# Side-chain swaps in a minibinder for a DUF6966 protein

The binder covers a patch of loops and helices on a DUF6966 domain-containing protein from Bacteroidales. This surface combines a glycine-rich loop, exposed hydrophobic side chains and several aspartates.

Target sequence: MEKEIRKILLEIIELLEIVGEYNWTTTLKRLYADNVSPQKDWLRKIKSLFGGMGSFTDLVLMRNGIFCIDENNKLDQLRDRLYNRMAQSFVELNNSEKSQ

Starting binder, 86 residues: MKLSEKELKRKMMEIMLLIKIVVVASGDEELYEEFRKVDRDYKEKGKNRETIKKSIKKAEKLVEKIGNPKLKKKKAEILKALREAA

Structure prediction before any mutation:
Amino acid sequence: MEKEIRKILLEIIELLEIVGEYNWTTTLKRLYADNVSPQKDWLRKIKSLFGGMGSFTDLVLMRNGIFCIDENNKLDQLRDRLYNRMAQSFVELNNSEKSQ
Amino acid sequence: MKLSEKELKRKMMEIMLLIKIVVVASGDEELYEEFRKVDRDYKEKGKNRETIKKSIKKAEKLVEKIGNPKLKKKKAEILKALREAA
């Protein structure tokens, strides 16, 4: 169970709602609420957020045509935390499988 | 009037967001990967006026590579902002 990943997802969702960015919130809310997928499948879905061009990593926060500078900095930090924790969770799962 | 170090940091953050939008709009995947490296380097090293100015020069070289004619006006605006901040 990756409680830290869910916490980070919730923080991202809350940030996006504060600035009025709703294009990604449906996808993120599904990932946040998913407790039925096998953990590797869930982590692969989270990893898919970090594709190249056209992915969640391209999202820039604006309000009325003006950059939300502080909020974009926060989003960068949260995306970094999410990626790093997701990558660590894959390592932990692989180690657990070897110890069997 | 010369920007303070704090104002320079904030201005550079704004310029990097504008570069990101334009590079994504260009559709050039190699340029996008170069942007990611420049952006990461800036966030790690841009702590004072001297290191921010080095990051400005790297960003300028990146932006000059934008060749999409639809982005010519935005490219020129970004280059002007970078040169004024340098």

All structures here are modelled, and every verdict on binding is a computed prediction, not a measurement. Each variant is compared with the parent, the best design so far. Swaps are always in the binder, and target residues are marked as such.

## Isoleucine in place of Leu17

Leu17, on the binder's first helix, rests against target Phe67 and Asn72. What does its isomer do there?

Prediction: Computed affinity falls sharply, and the binder has no reliable placement. Isoleucine branches closer to the backbone, so shape probably matters here as well as hydrophobicity.

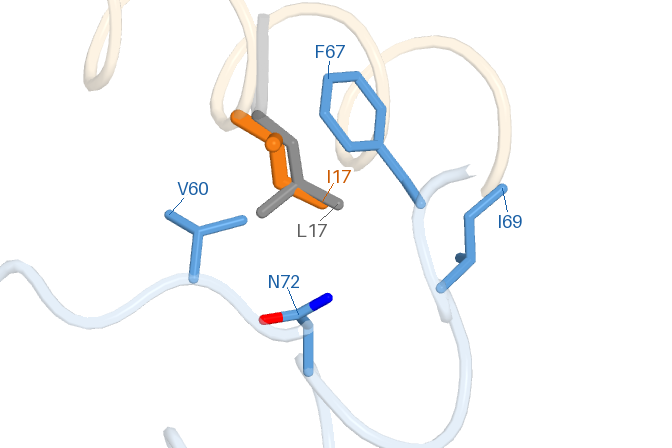
Isoleucine in place of Leu17 near target Val60, Phe67, Ile69 and Asn72, with the old side chain gray, the new one orange and target residues blue. Here and below, any dashes link polar atoms that lie close in one sampled model; the text counts only contacts that most of the models share.

## Aspartate in place of Ile21

One turn along, Ile21 touches target Val60 and Phe67. How does an acid fare?

Prediction: Modelled affinity falls steeply, with no convincing complex. Burying a charge against these nonpolar groups is likely to be costly.

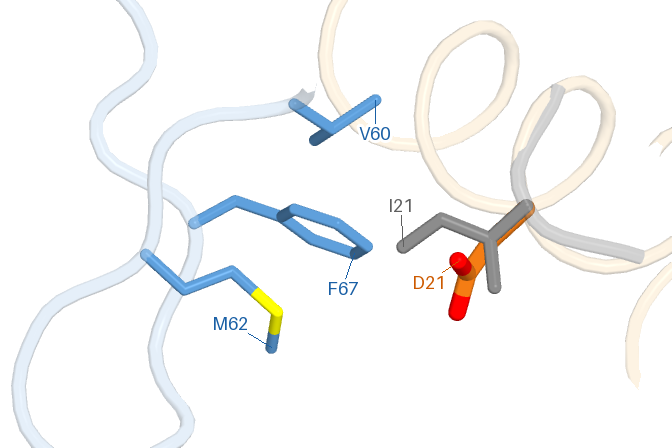
Aspartate in place of Ile21, beside target Val60, Met62 and Phe67.

## Aspartate in place of Glu29, leucine in place of Arg40

On the second helix, Glu29 lies against target Met53, while Arg40 has no lasting target contact. What follows from swapping both?

Prediction: Expected affinity falls. The shorter Asp29 only grazes target Met53, a possible cause, though the swaps cannot be judged separately.

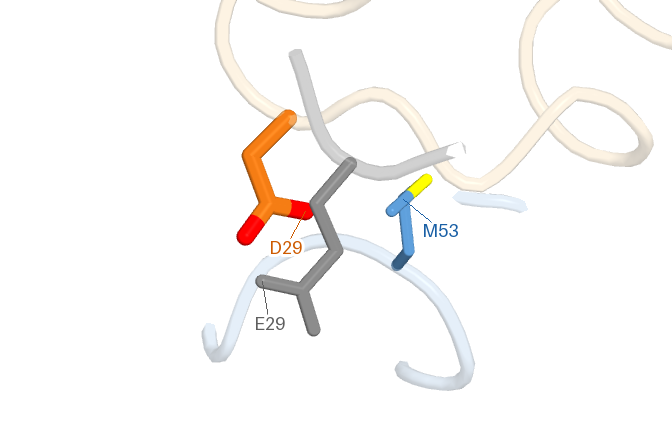
Aspartate in place of Glu29, beside target Met53.

## Alanine in place of Lys20

Lys20, on the first helix, hydrogen-bonds to the backbone of target Thr57 and touches target Asp58 and Val60, but sits near the like charge of target Arg79. What does trimming it do?

Prediction: There is a large fall in predicted affinity, and the binding arrangement becomes uncertain. Lysine's contacts apparently outweigh any repulsion.

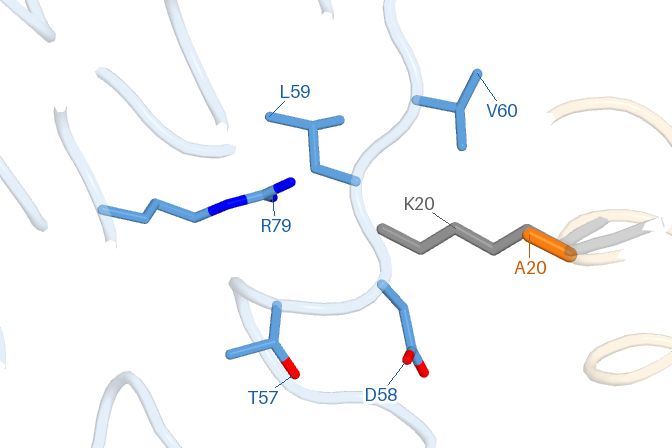
Alanine in place of Lys20, overlaid on the parent's pose near target Thr57, Asp58, Val60 and Arg79.

## Glutamate in place of Tyr32

From the second helix, Tyr32 meets target Gly52, Met53 and Asp58 and hydrogen-bonds to target Thr57 and Asp58. Does glutamate suit this spot?

Prediction: Computed affinity falls far below the parent's, and no dependable complex emerges. Glutamate gives up the ring's contacts and probably repels target Asp58.

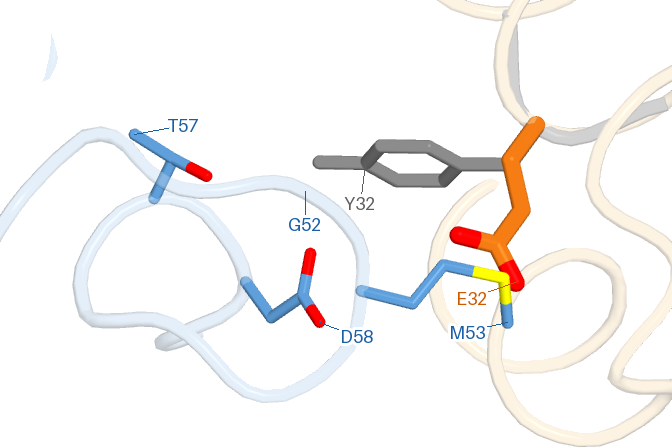
Glutamate in place of Tyr32, overlaid on the parent's pose near target Gly52, Met53, Thr57 and Asp58.

## Tyrosine in place of Arg36

Arg36, on the second helix, makes no consistent target contact. What happens with tyrosine?

Prediction: Modelled affinity rises, and this variant becomes the parent. Tyr36 hydrogen-bonds to the target backbone at Thr57, and binder Tyr32 gains a bond to the backbone of target Gly52. The rigid ring may hold its hydroxyl where a flexible arginine does not settle.

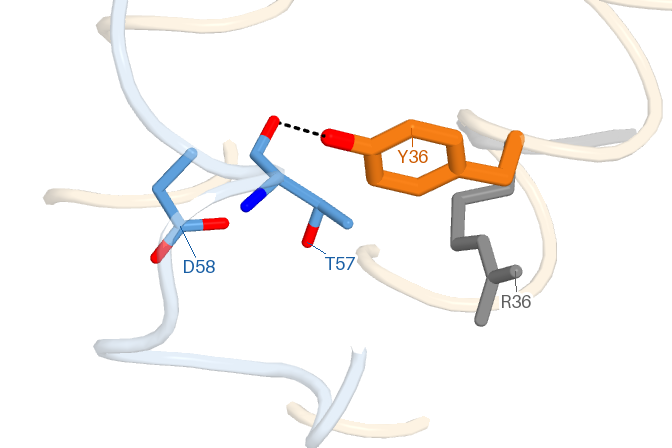
Tyrosine in place of Arg36, beside target Thr57 and Asp58.

## Leucine in place of Met13

Met13, on the first helix, leans on target Ile69. Does a branched side chain make a difference?

Prediction: Expected affinity holds level, so the parent stays. Leu13 touches target Ile69 and Asn73, and binder Arg40 gains a salt bridge to target Asp80, yet these additions bring no evident benefit.

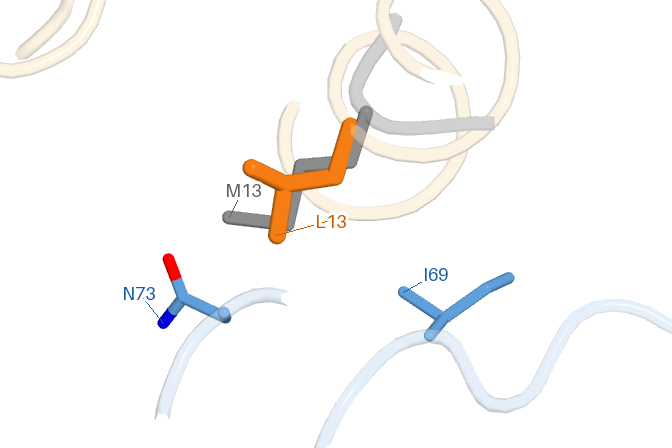
Leucine in place of Met13, beside target Ile69 and Asn73.

## Arginine in place of Tyr32

Tyr32 now hydrogen-bonds to target Gly52, Thr57 and Asp58 and still touches target Met53. How does a positive charge fare?

Prediction: The swap raises predicted affinity and is carried forward. Arg32 keeps the packing, bonds to the backbone of target Gly51 and Gly52, and forms a salt bridge with target Asp58. Binder Tyr36 adds packing against target Thr57 and a hydrogen bond to target Asp58. Charge complementarity plausibly explains why arginine and glutamate differ here.

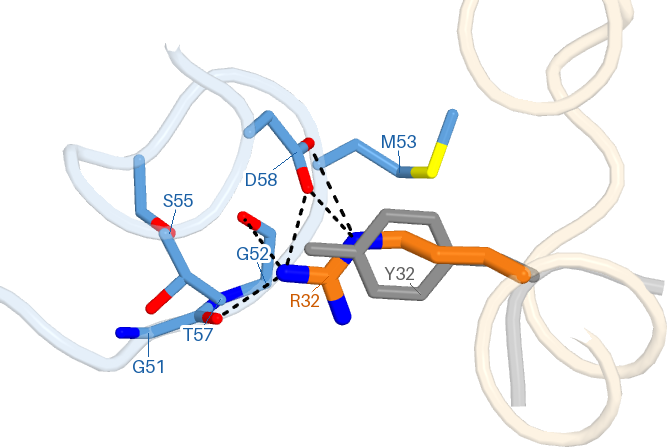
Arginine in place of Tyr32, beside target Gly51, Gly52, Met53 and Asp58.

## Tyrosine in place of Val24

Val24, on the first helix, sits against target Asp58. What does a larger side chain bring?

Prediction: Computed affinity falls heavily, leaving the binder's position unresolved. The ring may be too bulky for the space.

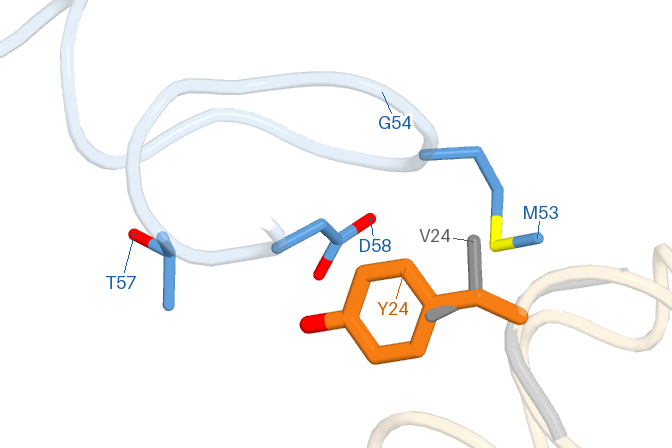
Tyrosine in place of Val24, overlaid on the parent's pose near target Met53, Gly54, Thr57 and Asp58.

## Lysine in place of Arg10

Arg10, on the first helix, lies along target Ile69 and forms a salt bridge with target Asp70. How does another base compare?

Prediction: With lysine, modelled affinity falls. Lys10 loses the salt bridge and only brushes target Ile69, suggesting that arginine's reach and broad tip matter beyond its charge.

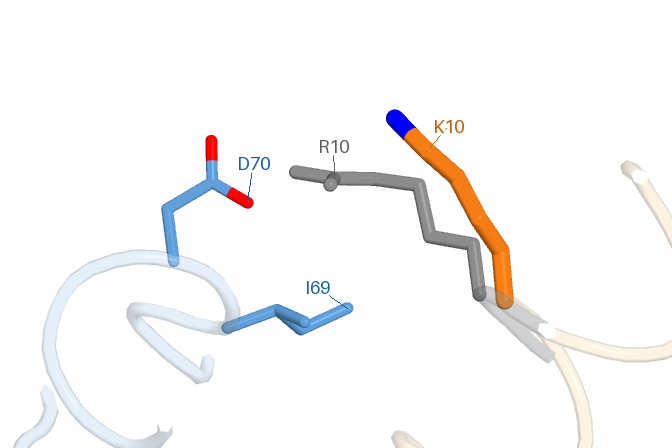
Lysine in place of Arg10, beside target Ile69 and Asp70.

## Glutamate in place of Arg10, arginine in place of Tyr36

Arg10 engages target Ile69 and Asp70, while Tyr36 bonds to target Thr57 and Asp58. What do these swaps do together?

Prediction: Expected affinity falls a long way. Glu10 scarcely reaches target Ile69 and Arg36 finds no stable partner, although binder Arg32 gains a hydrogen bond to target Thr57. Both losses probably contribute.

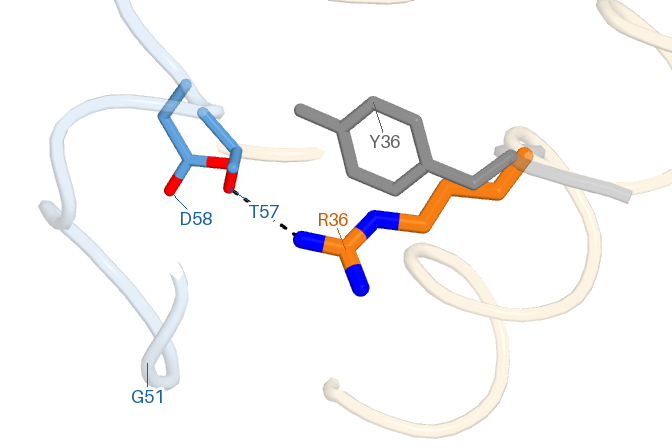
Arginine in place of Tyr36, beside target Gly51, Thr57 and Asp58.

## Tyrosine in place of Ile21

Ile21 contacts target Val60 and Phe67. What is the effect of an aromatic ring?

Prediction: Little changes in computed affinity, and the parent is retained. Tyr21 meets target Met62 and Phe67, apparently trading one hydrophobic contact for a comparable one.

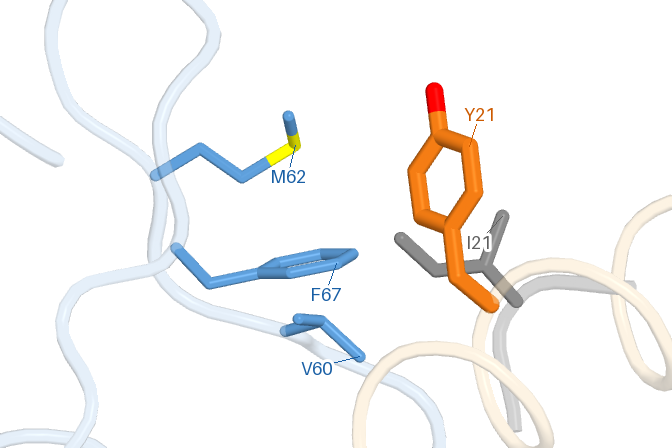
Tyrosine in place of Ile21, beside target Val60, Met62 and Phe67.

## Isoleucine in place of Val23

Val23, on the first helix, has no persistent target contact. Does an extra carbon matter?

Prediction: Modelled affinity is about the same, and the swap is not kept. Ile23 also stays clear of the target, which likely explains this.

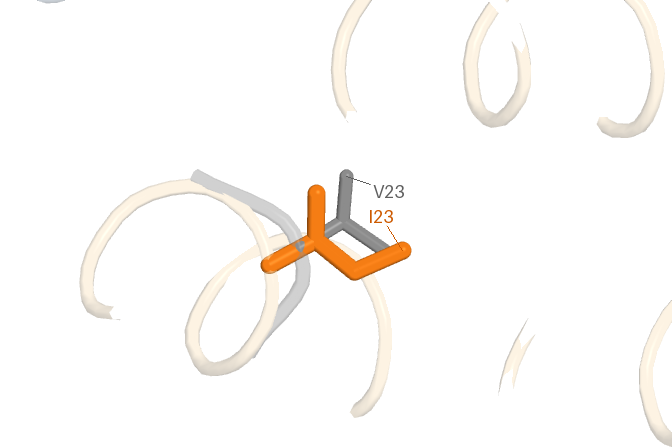
Isoleucine in place of Val23, with no target residue near enough to draw.

## Glutamate in place of Met13, valine in place of Ile21

Met13 touches target Ile69, and Ile21 touches target Val60 and Phe67. How does an acid paired with a smaller hydrophobic residue fare?

Prediction: The pair gives a rise in predicted affinity, making this the new parent. Glu13 hydrogen-bonds to target Asn73, while Val21 keeps isoleucine's partners. The new bond may help, but neither swap is tested alone.

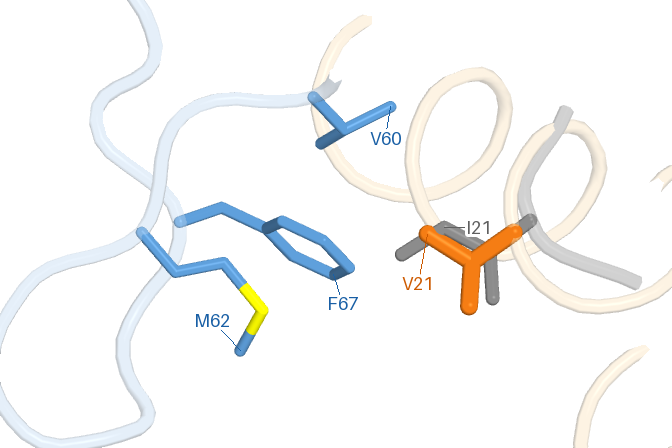
Valine in place of Ile21, beside target Val60, Met62 and Phe67.

## Aspartates in place of Lys20 and Val21

Lys20 contacts target Thr57, Asp58 and Val60, and Val21 rests on target Val60 and Phe67. What happens with neighbouring acids?

Prediction: Expected affinity falls drastically, without a credible bound arrangement. Asp20 may repel target Asp58, while Asp21 would again face nonpolar groups.

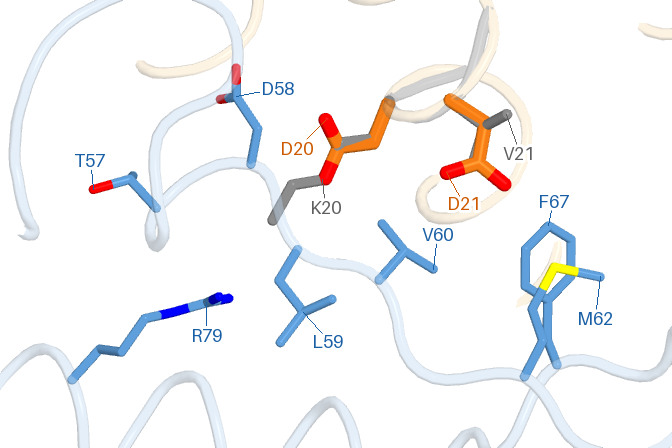
Aspartates in place of Lys20 and Val21, overlaid on the parent's pose near target Thr57, Asp58, Val60 and Phe67.

## Aspartate in place of Val24

In this parent, Val24 nestles against target Met53 and Asp58. How does a charged residue of similar size compare?

Prediction: A steep fall in computed affinity follows, and the binder cannot be placed reliably. Repulsion from target Asp58 and lost nonpolar packing are likely reasons.

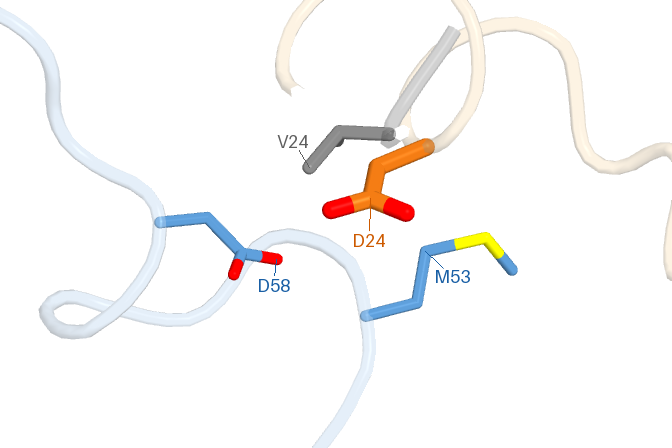
Aspartate in place of Val24, beside target Met53 and Asp58.

## What this target wants from a binder

The best design carries glutamate in place of Met13, valine in place of Ile21, arginine in place of Tyr32 and tyrosine in place of Arg36. Its predicted affinity is far above the starting binder's, and its interface is modelled with confidence.

Final sequence: MKLSEKELKRKMEEIMLLIKVVVVASGDEELREEFYKVDRDYKEKGKNRETIKKSIKKAEKLVEKIGNPKLKKKKAEILKALREAA

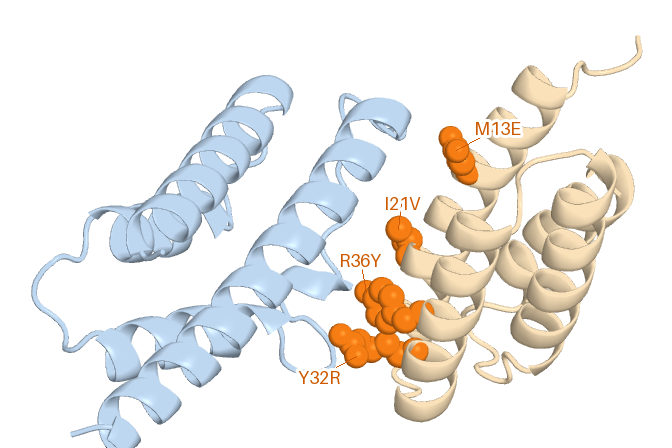
The whole final complex, with the target pale blue, the binder pale orange and side chains that differ from the start as orange spheres.

Against target Val60, Phe67 and Ile69, the predictions favor a hydrophobic face on the binder's first helix. Position 17 prefers leucine to isoleucine, whereas position 21 accepts isoleucine, tyrosine or, alongside Glu13, valine. Nearby, they favor Arg10 for its salt bridge to target Asp70.

Around target Asp58 and the glycine-rich loop, they favor positive charges and hydrogen-bond donors: binder Lys20, Arg32 and Tyr36, with a compact, nonpolar Val24. Weaker evidence supports keeping Glu29 against target Met53.

The predictions argue against acids at binder positions 21, 24 and 32, a bulky ring at 24, and shortening Arg10 or Lys20.